# Side-chain requirements for a minibinder against a thiol:disulfide interchange protein

The chemical problem at this site on the thiol:disulfide interchange protein from Tepidiphilus was to complement a mixed surface. Its loops exposed backbone amides and carbonyls among proline, glycine and aliphatic residues, while the neighbouring helices and strands placed aromatic rings beside charged groups. A binder had to cover nonpolar surface without stripping polar groups of water and leaving them unpaired.

Target sequence: MRQGRKRMAWWAGLGLVWTLTAAGETSVVSGGEAAWPEFGQERSAGAERVDFSRLPLERAIAMVHGAGARKIVSFEDPNCAYCKKLMRELEAVDDVTVYVFLYPILEGDSWEKSRQIWCAPDRARAWRAWMLEGKEPASASPGCDASALEHNLALGRRLGISVVPTIVLPSGRRIPGLIRAPDLMDFLSRER

Starting minibinder: NEELKRKLEELKEAKRAGDFEAAFELFVQIVKELPNGKDPEDIEIYDEASETYIEALKREIAK

Structure prediction before any mutation:
């Protein structure tokens, strides 16, 4: 009777050491999605140029027009009406690659829609079909890594991007809101 | 709407003064209020603000 209790107490003692290691889980849980203070506290110069060479283009959807020799960046939300109008304007712009950072900052299903598009086998096709034709994207595969969207939100907040669409030119100059194709082509011709 | 019209006039003044940073900030404020506007008057304000800002940017680049 006493020996059986001592053996159980010995194993319970090892269980206490195990529970001390579990204390680390609590700190990880509290640091999650609610602890993005840089989104609420970051301030940028607004009109200040972005360092275009440091933009993580691998987290963007590459929309190639013609040879795609020139690069621009665009921060866009899938439910943004002016972003959809921008897609139509960009049909007239040749020899450019538009790097679209999915930036779900609008109300509704912007996050889930962005995830569906990012997880699509052909992101550029899925983005075009949704933005131009309203073709609903397929459900995201369970194994898709959509961490790029969280990184895009952090990037846009650090840069002070508060509106969609926002274009960033190779010079780092910003164009918040809709731009017409002739004006964009003029700016691109002025880029050195 | 009256506040947005006032901001549009301020944006036009910033453009005329060559104050590009003010023009940028005013345009951003207008766009934030009208992301998916359905009212024809709101759409007109957005379009006029956009044209004004693009002109301010053209002048800034030409300097």
């Amino acid at each position: 009777m006493r020996q059986g209790r001592k053996r159980m107490a010995w194993w319970a003692g090892l269980g206490l050491v195990w529970t001390l290691t579990a204390a680390g889980e609590t700190s990880v849980v509290s640091g999650g999605e609610a602890a993005w203070p840089e989104f609420g506290q970051e301030r940028s110069a607004g009109a200040e140029r972005v360092d275009f060479s440091r933009l993580p283009l691998e987290r963007a959807i590459a929309m190639v027009h013609g040879a795609g020799a020139r690069k621009i960046v665009s921060f866009e939300d899938p439910n943004c009406a002016y972003c959809k109008k921008l897609m139509r304007e960009l049909e007239a712009v040749d020899d450019v690659t538009v790097y679209v950072f999915l930036y779900p900052i609008l109300e509704g299903d912007s996050w889930e829609k962005s995830r569906q598009i990012w997880c699509a086998p052909d992101r550029a096709r899925a983005w075009r079909a949704w933005m131009l034709e309203g073709k609903e994207p397929a459900s995201a595969s369970p194994g898709c890594d959509a961490s790029a969207l969280e990184h895009n939100l952090a990037l846009g907040r650090r840069l002070g991007i508060s509106v969609v669409p926002t274009i960033v030119l190779p010079s780092g100059r910003r164009i918040p809101g809709l731009i017409r194709a002739p004006d964009l082509m003029d700016f691109l011709s002025r880029e050195r | 709407n009256e506040e947005l019209k006032r901001k549009l006039e301020e944006l036009k003044e910033a453009k005329r003064a060559g104050d590009f940073e003010a023009a940028f900030e005013l345009f951003v404020q207008i766009v934030k209020e009208l992301p998916n506007g359905k009212d024809p008057e709101d759409i007109e304000i957005y379009d006029e603000a956009s044209e004004t800002y693009i002109e301010a940017l053209k002048r800034e680049i030409a300097k």

All structures and outcomes described here were computed, and none was measured.

In the starting model, binder helix 2 laid F20, F24, F27, V28, V31 and K32 across a target surface running from A47 through P176 to V163. In the following loop, binder N36 hydrogen-bonded to the backbone of target N79 and A81. Helix 3 extended from target Y82 past L178 to D183 and F187. Each mutant was compared with the running best, initially this design.

## 1. S50->Q

The mutation S50->Q in helix 3 was predicted to be neutral. Serine hydrogen-bonded to the backbone of target L178, and glutamine kept that bond while also resting against the leucine. Either polar side chain apparently sufficed, and the running best retained serine.

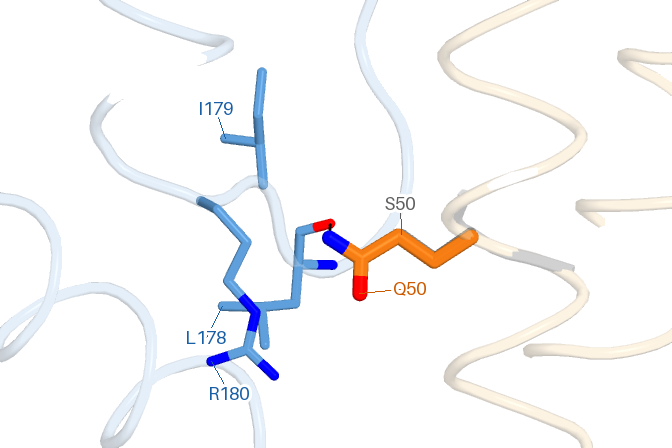
S50->Q is shown with the old side chain in gray, the new one in orange, and target L178, I179 and R180 in blue. Only one of the repeated predictions is pictured each time, with dashes for its possible hydrogen bonds; the text follows the consensus of the predictions, so the two can differ.

## 2. K58->N

Further along helix 3, K58->N was predicted to weaken binding. Both residues lay against target F187, but asparagine exchanged a salt bridge to target D183 for a hydrogen bond to target R190. The lost charge pair may have outweighed this bond and the new contacts of binder E21 and Y53 with target A47 and I175, respectively, at least in this background. Lysine was kept.

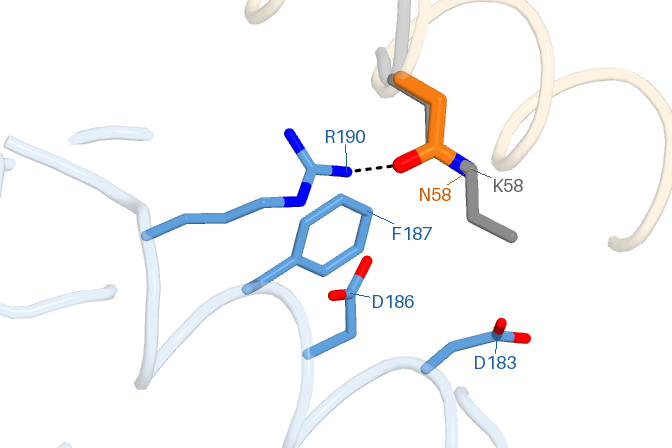
K58->N is shown with target D183, D186, F187 and R190.

## 3. L57->W

The helix 3 mutant L57->W was predicted to bind far worse. Leucine touched target F187, whereas tryptophan also reached target L169, R173 and I175, and binder D47 gained a salt bridge to target K85. These additions did not explain the decline, although accommodating the bulky indole may have shifted the helix into a poorer fit. The mutation was discarded.

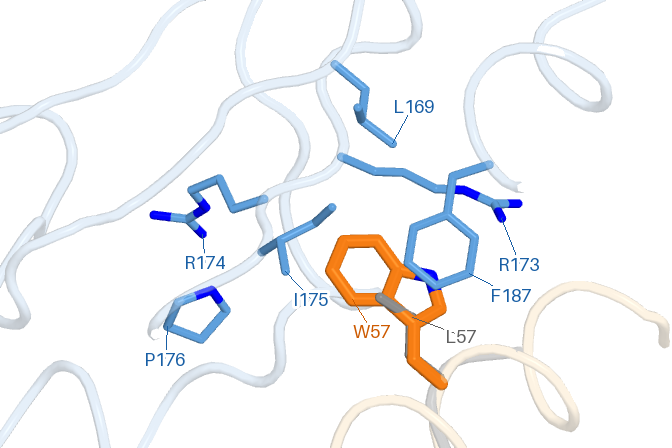
L57->W is shown with target L169, R173, I175 and F187, the old binder superposed on the new pose.

## 4. E60->S

Near the end of helix 3, E60->S was predicted to be tolerated. Glutamate and serine each only grazed target R173, so removing the negative charge probably sacrificed no substantial interaction. The running best was unchanged.

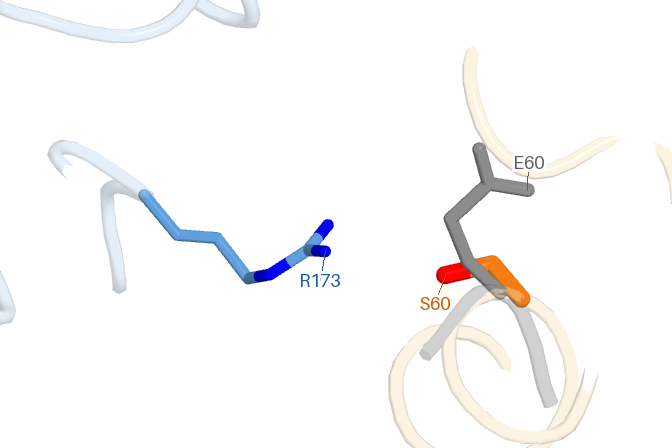
E60->S is shown beside target R173.

## 5. Y46->L

The calculation was indifferent to Y46->L in helix 3. Tyrosine lay against target Y82 and L178 and hydrogen-bonded to the L178 backbone, while leucine kept only the Y82 contact. Gains elsewhere may have compensated: binder V31 met target G177, binder K32 hydrogen-bonded to target S162, and binder K58 formed a salt bridge with target D186. Tyrosine stayed.

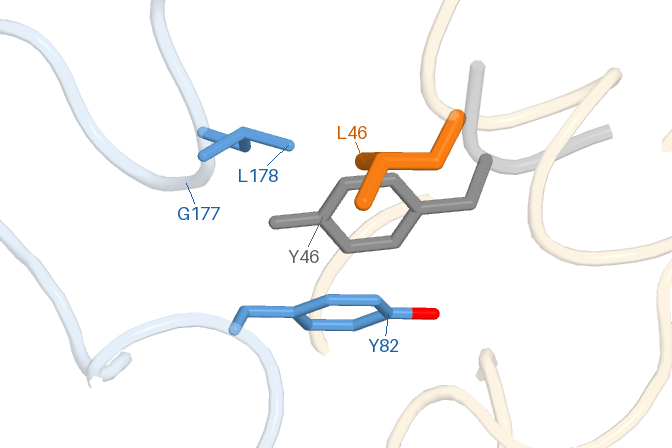
Y46->L is shown with target Y82, G177 and L178.

## 6. Y46->W

At the same position, Y46->W was disfavored by the calculation. Tryptophan touched target Y82 and G177 but lost the packing and hydrogen bond to target L178. Because leucine had given these up without penalty, the bulk of the indole or the lack of compensating contacts seemed a likelier cause than that loss alone. The mutant was set aside.

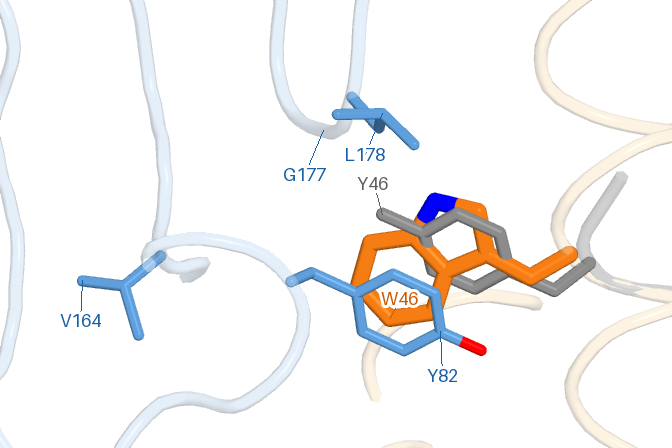
Y46->W is shown with target Y82, V164, G177 and L178.

## 7. G37->P

In the loop between helices 2 and 3, G37->P was predicted to strengthen binding greatly. Glycine had made no persistent contact, whereas proline sat against target Y82. Binder D47 also gained a hydrogen bond to that tyrosine, and binder N36 and L57 reached target L106 and R173, respectively. Binder K32 lost contact with target V163, as did binder I54 with target F187.

Proline restricts the backbone and offers a nonpolar ring that pairs well with aromatic faces, so it plausibly both ordered the loop and covered the tyrosine. This mutant became the running best.

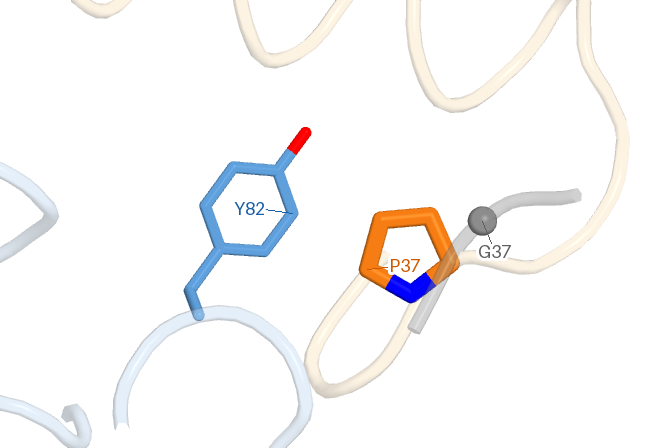
G37->P is shown beside target Y82.

## 8. V28->W

The mutation V28->W in helix 2 was predicted to be deleterious. Like valine, tryptophan contacted target P176, but it acquired no further partner, and binder I61 lost its contact with target R173. That distant loss suggested that the large ring disturbed the seating of the binder. Valine was retained.

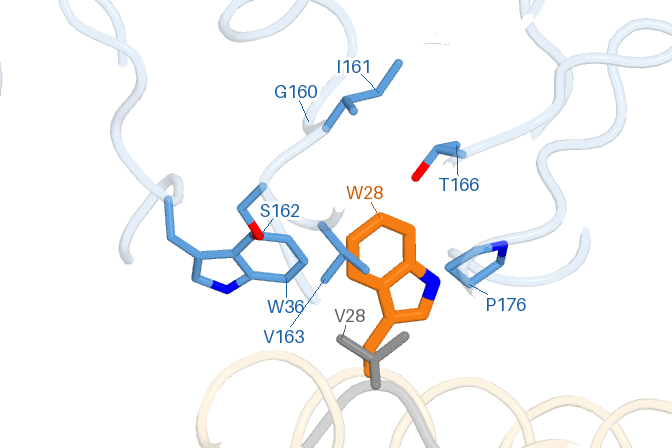
V28->W is shown with target residues including W36, S162, V163 and P176.

## 9. Y53->F

In helix 3, Y53->F was predicted to be advantageous. Both rings rested on target P176. The tyrosine had hydrogen-bonded to the backbone of target R174 in the starting design but no longer did so in the running best, so removing its hydroxyl may have avoided the cost of burying an unpaired polar group. Elsewhere, binder F20 regained contact with target A47, and binder I61 parted from target E191. The mutation joined G37->P in the running best.

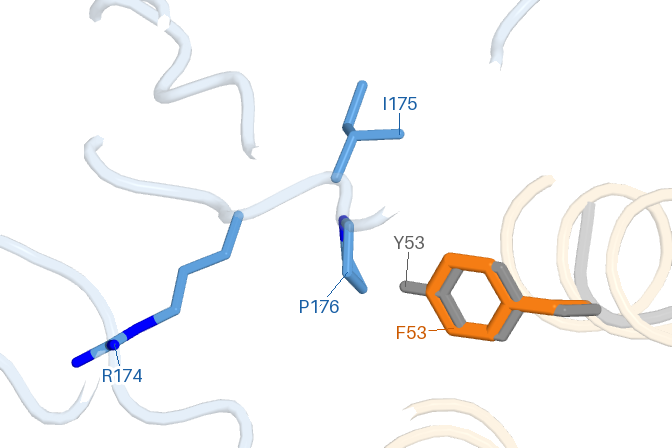
Y53->F is shown with target R174, I175 and P176.

## 10. I54->K

The helix 3 mutant I54->K was predicted to bind about as well as the running best. Isoleucine touched target I179 and D183, whereas lysine left I179, reached F187 and formed a salt bridge with D183. Among other shifts, binder K32 gained a hydrogen bond to target S162, while binder N36 lost its bonds to the backbone of target N79 and A81. Gains and losses apparently cancelled, and isoleucine stayed.

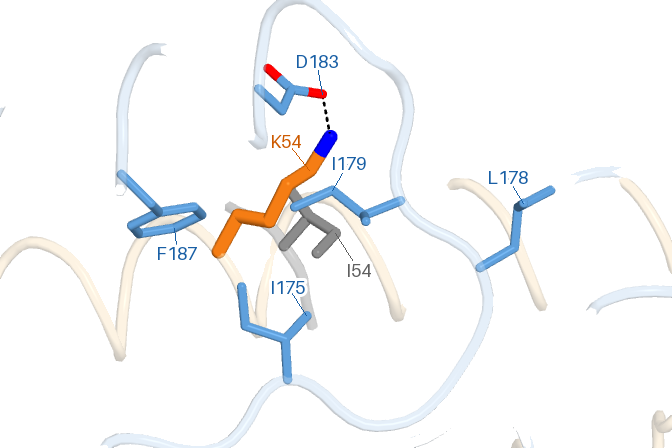
I54->K is shown with target I175, L178, I179, D183 and F187.

## 11. F20->R

Early in helix 2, F20->R was predicted to be damaging. Phenylalanine had covered target A47. Arginine instead formed a salt bridge with target E48, but also approached the positive charge of target R173, while binder K32 and L57 lost contact with target S162 and R173, respectively. Repulsion and lost packing probably cost more than the ion pair returned. The running best kept phenylalanine.

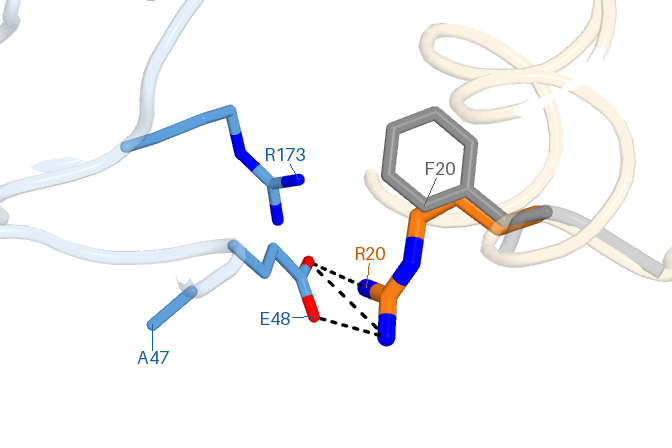
F20->R is shown with target A47, E48 and R173.

## 12. E21->F

At the next position in helix 2, E21->F was predicted to be neutral. Glutamate scarcely reached target A47, whereas phenylalanine settled against it. A second ring on a small residue already contacted by binder F20 presumably buried little more surface, and the mutation was not carried forward.

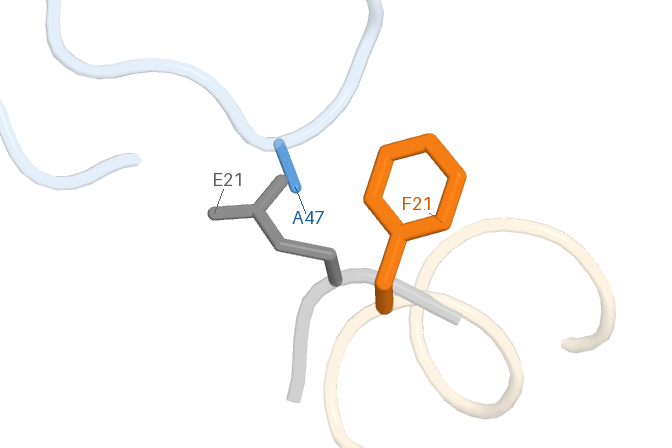
E21->F is shown beside target A47.

## 13. F27->V

The calculation favored F27->V in helix 2. Phenylalanine had spanned target P176 and G177, while valine touched only P176. However, binder V31 now reached target G177, and binder F53 and I54 gained target I175 and F187, respectively. The smaller side chain may have let both helices settle more comfortably.

This shift cost binder K32 and N36 their respective contacts with target S162 and L106, and binder S50 its hydrogen bond to the backbone of target L178. The mutant, also carrying G37->P + Y53->F, became the running best.

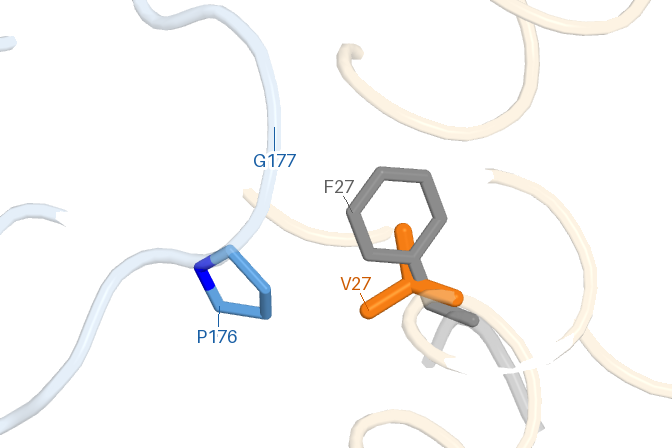
F27->V is shown with target P176 and G177.

## 14. Y46->V

In helix 3, Y46->V was predicted to be tolerated. By this stage the tyrosine contacted only target Y82, a role that valine also filled. Binder K32 and P35 gained target S162 and L106, respectively, while binder V31 lost target G177. As with leucine, a modest nonpolar side chain seemed sufficient here, but the running best was unchanged.

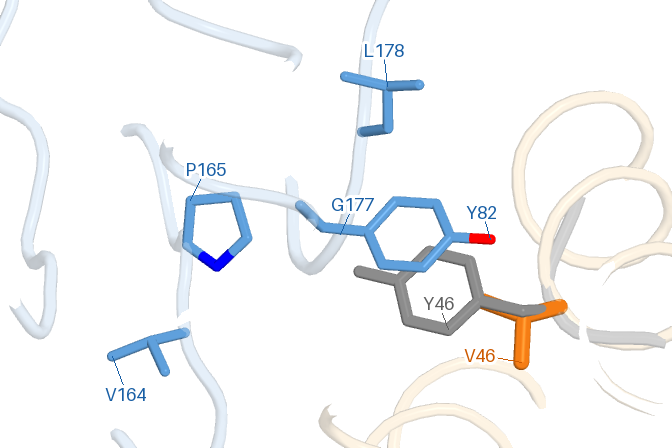
Y46->V is shown with target Y82, V164, P165, G177 and L178.

## 15. K58->N

Made in the updated background, K58->N was predicted to be neutral. Asparagine again kept contact with target F187 and replaced the salt bridge to target D183 with a hydrogen bond to target R190. The same exchange had been disfavored in the starting design, so these local contacts did not explain the difference. The intervening mutations may have reduced dependence on the charge pair. Lysine remained.

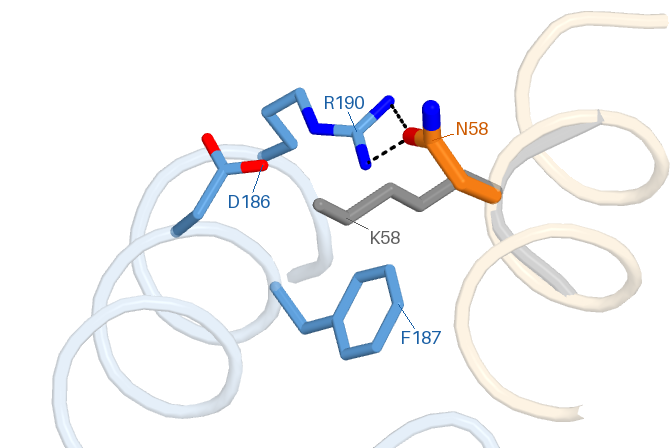
K58->N is shown with target D186, F187 and R190, the old binder superposed on the new pose.

## 16. I54->V

The mutation I54->V left predicted binding about the same. Valine preserved the contacts of this helix 3 position with target I179, D183 and F187, suggesting that the extra carbon of isoleucine contributed little. The mutation was not adopted.

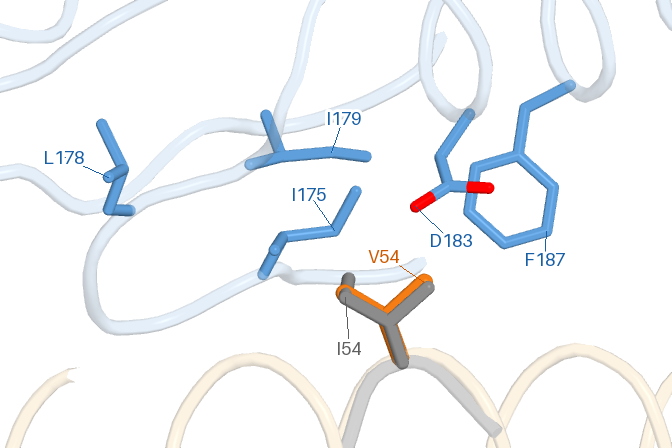
I54->V is shown with target I175, L178, I179, D183 and F187.

## 17. E60->Q

The helix 3 mutation E60->Q was neither favored nor disfavored by the calculation. Glutamine, like glutamate and serine before it, made only glancing contact with target R173, consistent with a peripheral position where charge mattered little. Glutamate was kept.

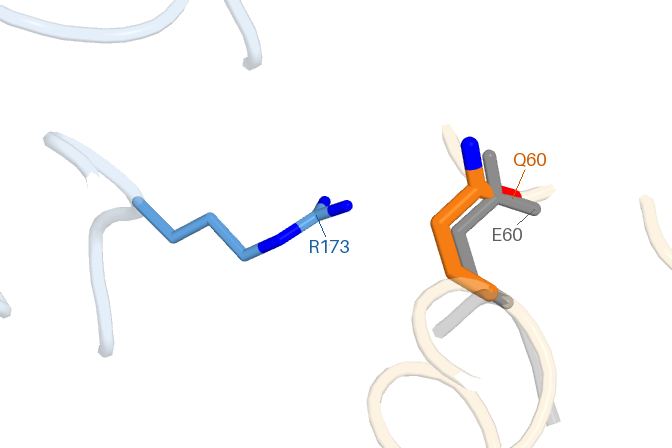
E60->Q is shown beside target R173.

## The overall best design and the preferences of the site

The overall best design carried F27->V + G37->P + Y53->F. It was predicted to bind far better than the starting design, and its interface was modelled with confidence.

Final sequence: NEELKRKLEELKEAKRAGDFEAAFELVVQIVKELPNPKDPEDIEIYDEASETFIEALKREIAK

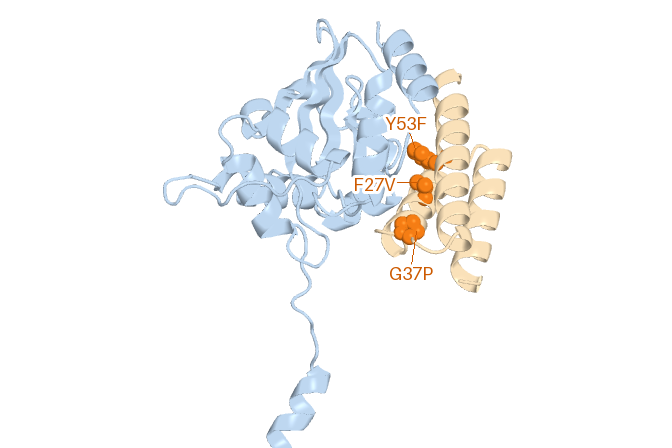
The final complex is shown with the target in pale blue, the binder in pale orange, and the side chains from F27->V + G37->P + Y53->F as orange spheres.

The predictions favored a nonpolar cluster around target P176, formed by binder F24, V27, V28 and F53 and extended by V31 toward target V163 and G177. Valine was preferred to the aromatic residues compared with it at binder positions 27 and 28, and phenylalanine to tyrosine at 53. The largest single gain came from proline at binder position 37, which met target Y82 alongside binder Y46 and D47, while binder N36 hydrogen-bonded to the nearby target backbone.

Around target F187, the favored design placed aliphatic residues at binder positions 54, 57 and 61, although 54 also accepted lysine. Lysine at binder position 58 paired with target D183, but was preferred to asparagine only in the starting background. At binder position 20, the calculation favored phenylalanine against target A47. Binder positions 21, 50 and 60 tolerated the replacements examined, and 46 accepted leucine or valine.

The predictions argued against tryptophan at binder positions 28, 46 and especially 57, and against arginine at position 20, near target R173. Overall, they favored a proline-constrained loop and nonpolar side chains sized to the surface over added bulk or added salt bridges.